# Mutating a minibinder against a Mesorhizobium DUF1330 protein

The target was a DUF1330 domain-containing protein from Mesorhizobium, or possibly one domain of it, and the binder was an 88-residue minibinder. All structures and binding effects described here were computed, and none was measured.

Target sequence: MRPKSRGRERARPKEYIVASINVTDPDGFEKYKNAAVEVRKKAGGTLLVNGGRTEAIEGTLHNRIVVIEFDSIEAARTAAAGYLALRHTRGTSAPDYDSVIVEGV

Starting design: SEEEEIIKKLLEKARILGGLGDKIEKAGKISEEDRKKVLDLVDEIAFIAIKLGSLEVTEALVAIADEKDPKKLKKRIEKLIKIIKAMQ

This is the structural model for those sequences.
Amino acid sequence: MRPKSRGRERARPKEYIVASINVTDPDGFEKYKNAAVEVRKKAGGTLLVNGGRTEAIEGTLHNRIVVIEFDSIEAARTAAAGYLALRHTRGTSAPDYDSVIVEGV
Amino acid sequence: SEEEEIIKKLLEKARILGGLGDKIEKAGKISEEDRKKVLDLVDEIAFIAIKLGSLEVTEALVAIADEKDPKKLKKRIEKLIKIIKAMQ
């Protein structure tokens, strides 16, 4: 007997910021990281992945992966604007910083 | 209050940026030296502004950081100042 899972109408998908960051100077990156905590909290983001251990499968990603969950695209955009406004604070500590907002299921 | 002090500091820095914007507009170009000063001030203002969580302020700062035209840059800085004043 299958449960009636199709009845999850009207639930909005979450939104995610996914970042792949080449941190070459961890000490120099700390100033940005500390400010970025405030950006995430003010936007209501939930930190799911924060530079944890990685195991490469294929392709090339940077050494630090971050995944943040948001309840709406508006919240994700608020956070993204904050991260962009702070980007010069990174200096040369993270020369490659790739990120995207992506809709969840 | 703490919020009032944050907004006061934010406006102080934004007005310094306003003066730089006036200089740049009169010069008709954004020199490398002035670009660096603009970006340094944007960083300073952003550090203060994230304590308020204002999307409007942060979007205005991003627009300033990306603007390459002297006349448009001045207008964007004026907009930032108006946004901050409205918070008082």
């Amino acid at each position: 007997m299958r449960p009636k899972s199709r009845g999850r109408e009207r639930a909005r998908p979450k939104e995610y910021i996914v970042a792949s960051i080449n941190v070459t100077d961890p000490d120099g990156f700390e100033k940005y990281k500390n400010a970025a905590v405030e950006v995430r909290k003010k936007a209501g983001g939930t930190l799911l992945v924060n530079g944890g251990r990685t195991e490469a499968i294929e392709g090339t990603l940077h050494n630090r992966i971050v995944v943040i969950e948001f309840d709406s695209i508006e919240a994700a955009r608020t956070a993204a604007a904050g991260y962009l406004a702070l980007r010069h604070t990174r200096g040369t500590s993270a020369p490659d910083y790739d990120s995207v907002i992506v809709e969840g299921v | 209050s703490e919020e009032e002090e944050i907004i006061k500091k934010l406006l102080e820095k934004a007005r310094i940026l306003g003066g730089l914007g006036d200089k740049i507009e009169k010069a008709g170009k954004i020199s490398e030296e002035d670009r660096k000063k603009v970006l340094d001030l944007v960083d300073e203002i952003a550090f203060i502004a994230i304590k308020l969580g204002s999307l409007e302020v942060t979007e205005a700062l991003v627009a300033i950081a990306d603007e390459k035209d002297p006349k448009k840059l001045k207008k964007r800085i004026e907009k930032l100042i108006k946004i901050i004043k409205a918070m008082q």

The starting design lay with its second and third helices against a helical face of the target. From helix 2, Leu39 and Asp43 rested on target His88, and Ala46 on Ala85 and Leu86. Phe47 reached target Lys31, Ala35, Leu86 and Thr89, while Ile50 met Glu38, Val39 and Leu86. The backbone of binder Lys51 hydrogen-bonded to target Lys42. From helix 3, Thr58 covered target Ala81 and Gly82, Val62 met Leu84 and Ala85, and Asp66 formed a salt bridge with Arg87.

Each variant was made from, and compared with, the best design so far, called the reference.

## 1. I50F

I50F likely made a poorer binder than the reference. Ile50, in helix 2, had fitted against target Glu38, Val39 and Leu86, but with phenylalanine the complex could not be modelled reliably. The rigid ring may have been too large for that space.

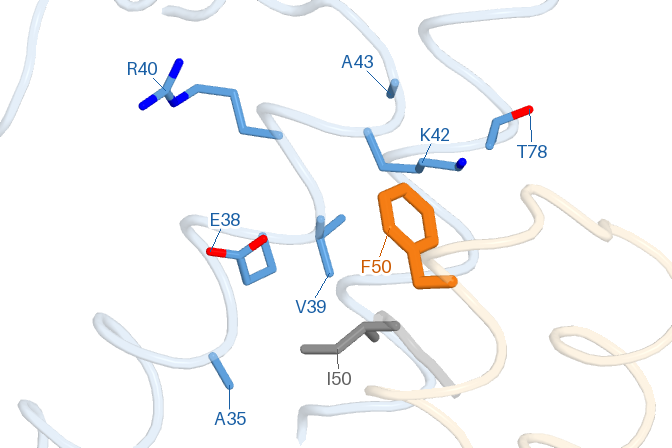
I50F near target Glu38, Val39 and Lys42, with the old side chain gray, the new one orange and target residues blue. Only one of the repeated predictions is pictured each time, with dashes for its possible hydrogen bonds; some don't hold up in repeat predictions, and the text doesn't count them.

## 2. E59L

The binder was changed by E59L, with no net effect on predicted binding. Glu59, in helix 3, had only grazed target Ala81. Leucine made a fuller nonpolar contact there, apparently too minor to matter.

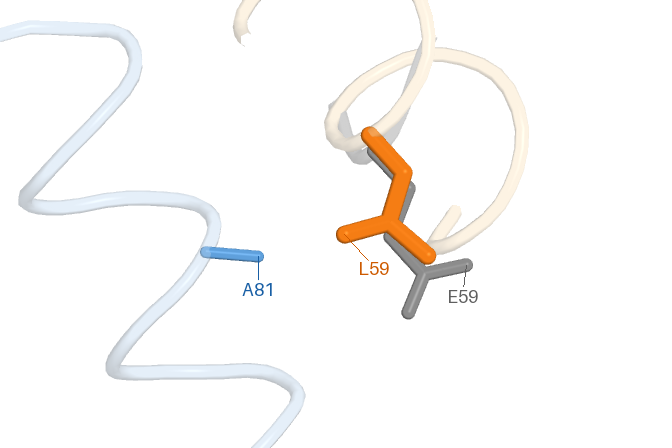
E59L beside target Ala81.

## 3. G53N

The G53N variant was predicted to bind about as well as the reference. Gly53, in the loop between helices 2 and 3, had brushed target Lys42. Asparagine leaned on that lysine and hydrogen-bonded to its backbone, perhaps gaining no more than it cost to give up water around the amide.

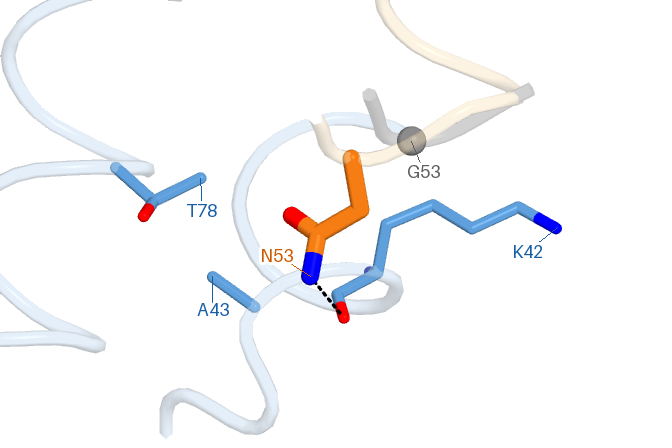
G53N with target Lys42, Ala43 and Thr78.

## 4. I84L

Judged against the reference, the I84L variant's predicted hold on the target was far firmer. Binder position 84, in helix 4, made no lasting contact with the target as either residue, so the contacts did not explain the gain. Leucine favors helices more than isoleucine does and may have settled the binder's own fold. I84L was carried forward.

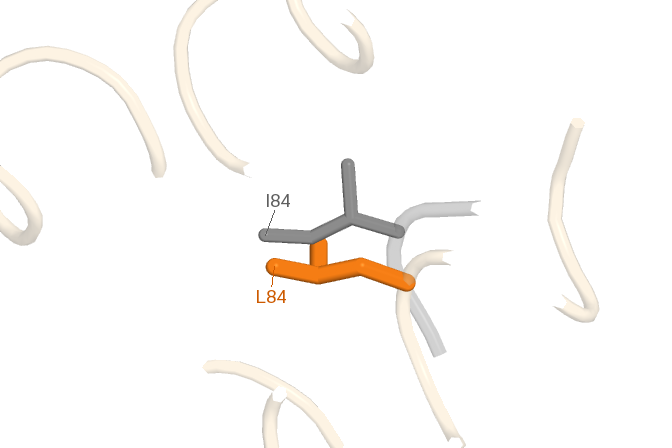
I84L in the binder, with no target residue near enough to be drawn.

## 5. K51R

K51R likely gave a poorer binder than the new reference. Position 51, in helix 2, kept both its positive charge and its backbone hydrogen bond to target Lys42, leaving no evident cause for the decline.

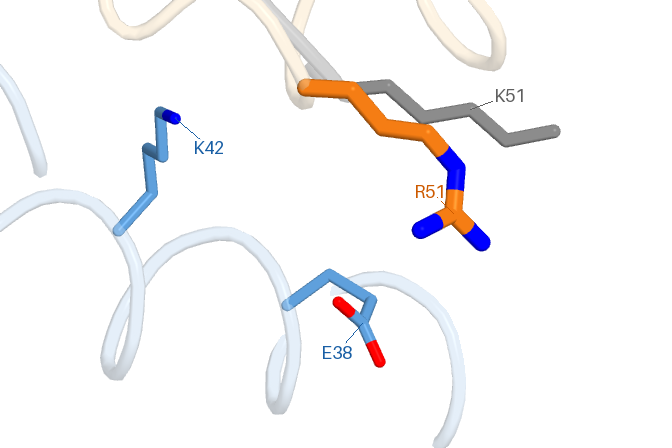
K51R near target Glu38 and Lys42.

## 6. L55Y

Introducing L55Y had no net effect on computed binding. Leu55, in helix 3, had skimmed target Arg77, Thr78 and Ala81. The larger tyrosine lay against all three, yet the extra coverage brought no advantage.

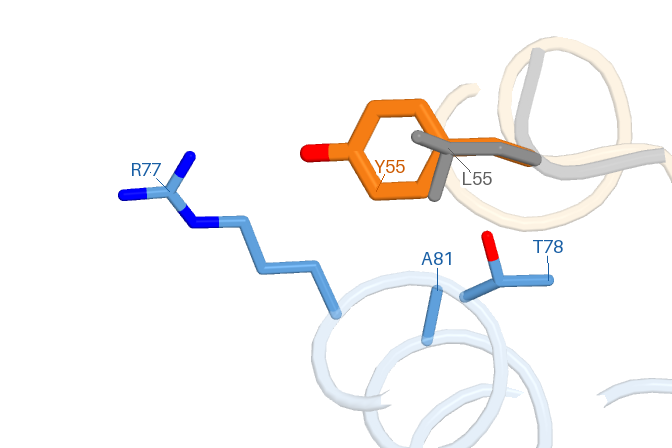
L55Y with target Arg77, Thr78 and Ala81.

## 7. A65V

The A65V variant was predicted to bind worse. Position 65, in helix 3, had only marginal contact with target Arg87 before and after, but binder Ile50 lost its contacts with target Ala35 and Leu86. Valine branches close to the backbone and suits helices poorly, which may have shifted how the binder sat.

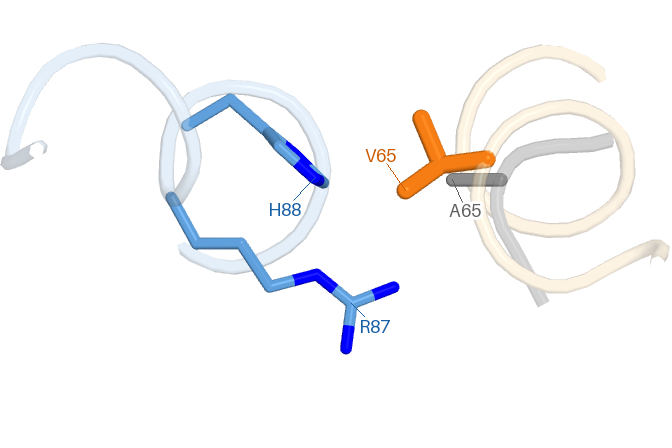
A65V near target Arg87 and His88.

## 8. E59R

Against the reference, the E59R variant's modelled hold was far looser. Glu59 had sat just at the edge of target Ala81, and with arginine no dependable binding arrangement emerged. Since leucine had been tolerated, losing the negative charge was an unlikely cause. A long, positive side chain near target Arg77 was a more plausible one.

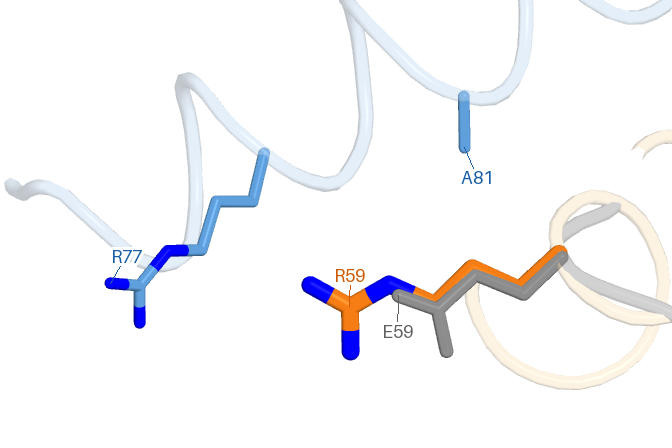
E59R near target Arg77 and Ala81, with the variant laid onto the earlier design's pose.

## 9. I50Y

I50Y likely made a much poorer binder. In this reference, Ile50 nestled among target Ala35, Val39 and Leu86, and tyrosine left the binder's placement uncertain. Together with I50F, this suggested that the nonpolar patch had room for an aliphatic side chain but not for an aromatic ring.

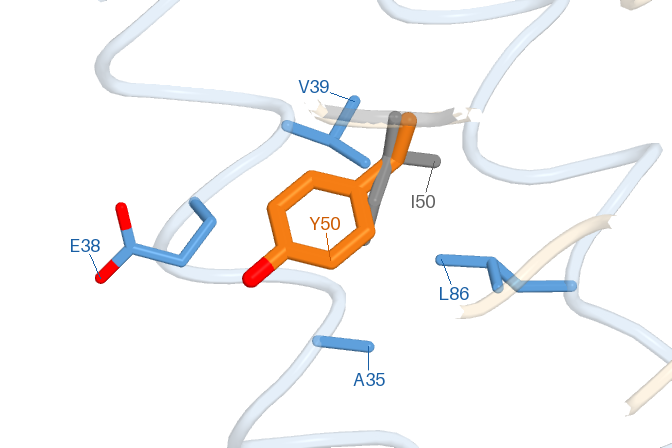
I50Y with target Ala35, Glu38, Val39 and Leu86.

## 10. G53P

The binder was changed by G53P, and a large impairment of binding was predicted. Gly53 had lightly touched target Lys42 and Thr78, whereas the proline variant could not be placed with confidence. Glycine and asparagine can both adopt turn conformations closed to proline, so the loop probably needed that freedom.

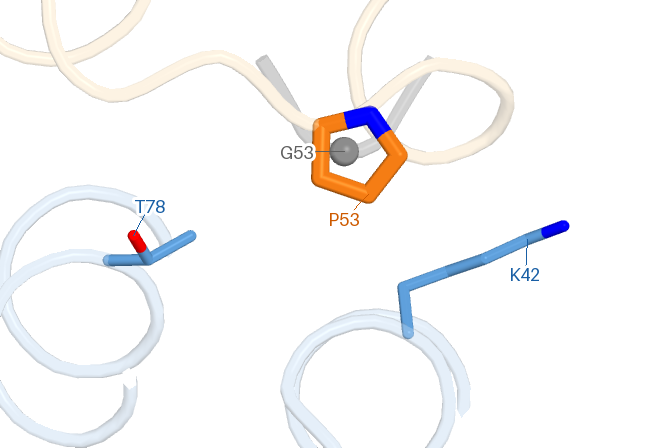
G53P near target Lys42 and Thr78.

## 11. L61Y

The L61Y variant was expected to bind far worse. Leu61, in helix 3, had made only glancing contact with target Ala85, and tyrosine gave no trustworthy model of the complex. The leucine may mainly have supported the binder's own helices, in a space unsuited to a bulky ring with a hydroxyl.

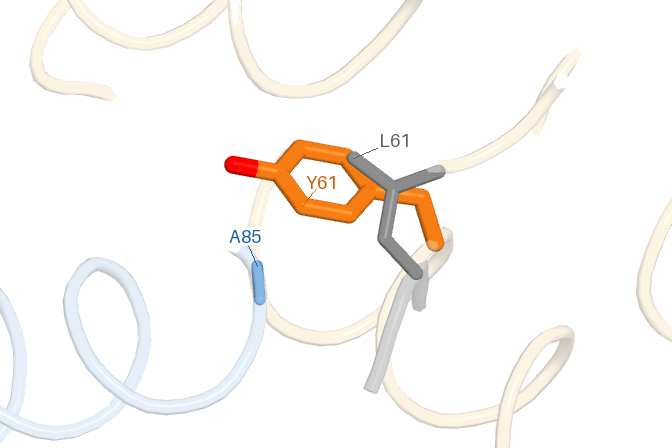
L61Y beside target Ala85.

## 12. K51E

With K51E, the predicted hold was neither firmer nor looser than the reference's. Glutamate lay against target Lys42 and formed a salt bridge with it, replacing the backbone hydrogen bond. Binder Asp43 gained contact with target Leu86 and a hydrogen bond to His88, but left Thr89. Binder Phe47 traded target Lys31 for Glu38, and binder Ala46 lost target Ala85. These gains and losses may have cancelled.

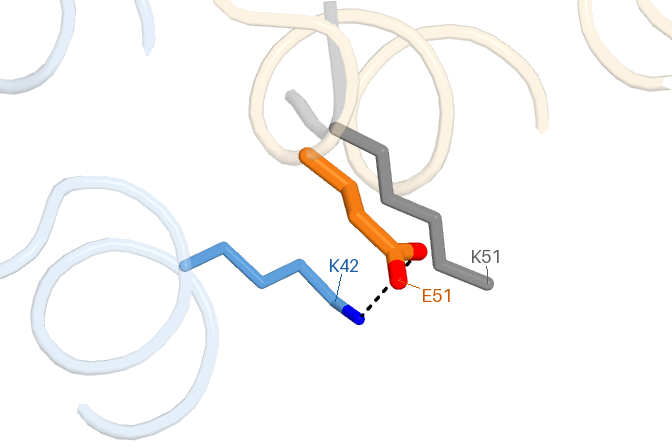
K51E beside target Lys42, with the old binder laid onto the new pose.

## 13. F47L

F47L likely made a better binder than the reference. Phe47, in helix 2, had spread across target Lys31, Ala35, Leu86 and Thr89, while leucine kept only Leu86. The lost contacts did not account for the gain, though a smaller nonpolar side chain may have let the helix sit more comfortably. F47L was kept alongside I84L.

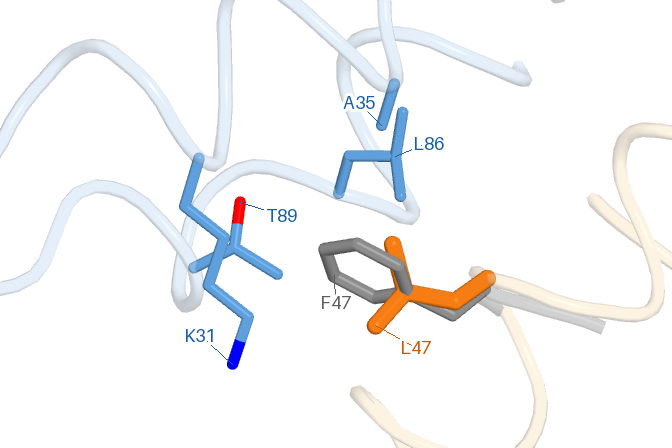
F47L with target Lys31, Ala35, Leu86 and Thr89.

## 14. T58Y

Introducing T58Y brought a large enhancement of predicted binding. Thr58, in helix 3, had covered target Ala81 and Gly82, and tyrosine extended that contact to Thr78. Binder Ala46 gained contact with target Leu86 as binder Ile50 lost it. Alanine and glycine leave a shallow hollow on a helix, which the flat ring probably filled better than threonine had. T58Y joined the reference.

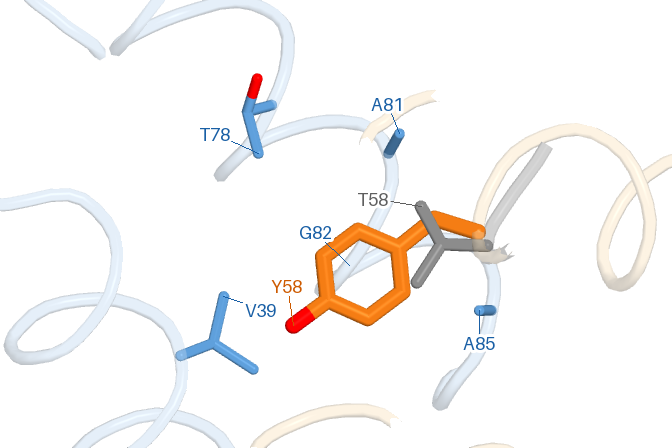
T58Y with target Val39, Thr78, Ala81, Gly82 and Ala85.

## 15. D66E

The D66E variant was predicted to bind about as well as the reference. Glutamate preserved this helix 3 position's salt bridge to target Arg87 and also lay along the arginine, while binder Ile50 regained target Leu86. Either acidic side chain appeared to serve.

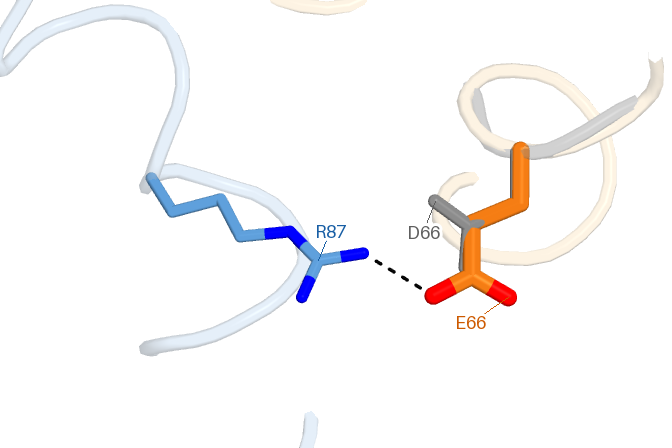
D66E beside target Arg87.

## 16. A65Y

Judged against the reference, the A65Y variant's computed hold was essentially unchanged. Where Ala65 had scarcely reached target Arg87, tyrosine rested on both Arg87 and His88. Binder Asp43 moved its hydrogen bond from target His88 to the backbone of Thr89. Binder Ile50 gained target Leu86 and binder Leu61 gained Ala85, but binder Ala46 and Leu47 both lost Leu86. Tolerance of tyrosine suggested that size alone had not been the trouble with valine.

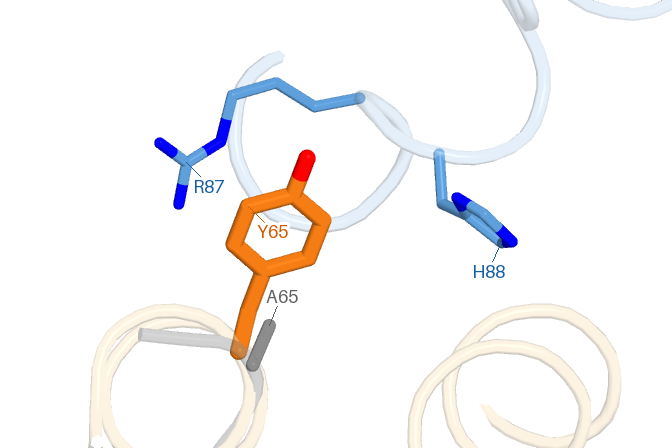
A65Y with target Arg87 and His88.

## The final design

The best design carried F47L/T58Y/I84L. It was predicted to bind far better than the starting design, and its interface was modelled with confidence.

Final sequence: SEEEEIIKKLLEKARILGGLGDKIEKAGKISEEDRKKVLDLVDEIALIAIKLGSLEVYEALVAIADEKDPKKLKKRIEKLIKILKAMQ

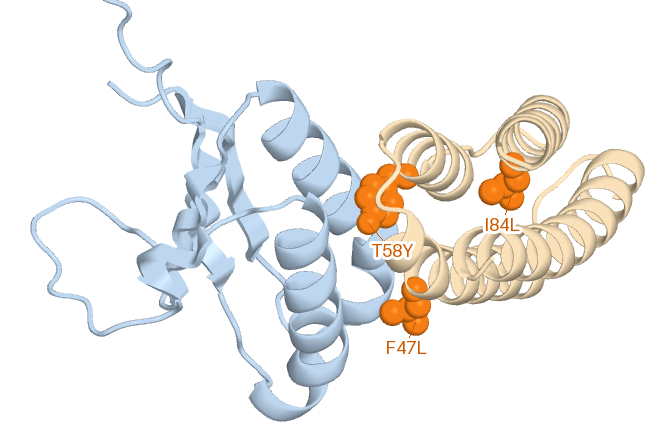
The final complex, with the target pale blue, the binder pale orange and the side chains that differ from the start as orange spheres.

## What this target wants from a binder

The predictions favored a largely nonpolar interface built on binder helices 2 and 3. They preferred tyrosine at 58 over target Thr78, Ala81 and Gly82, leucine at 47 against Leu86, and isoleucine at 50 against Ala35, Glu38 and Val39. Binder Leu39, Ala46, Leu55 and Val62 completed the nonpolar contacts, though of these only position 55 was varied. Away from the interface, leucine was strongly favored over isoleucine at binder position 84.

The modelled polar links ran from binder Asp43 to target His88, from the backbone of binder Lys51 to target Lys42, and from an acidic residue at binder position 66 to target Arg87.

The predictions disfavored aromatic rings at binder position 50, tyrosine at 61, proline at 53, arginine at 51 or 59, and valine at 65. Added contacts at 53, 55, 59 and 65 brought no computed benefit, so fit appeared to matter more than the amount of surface touched.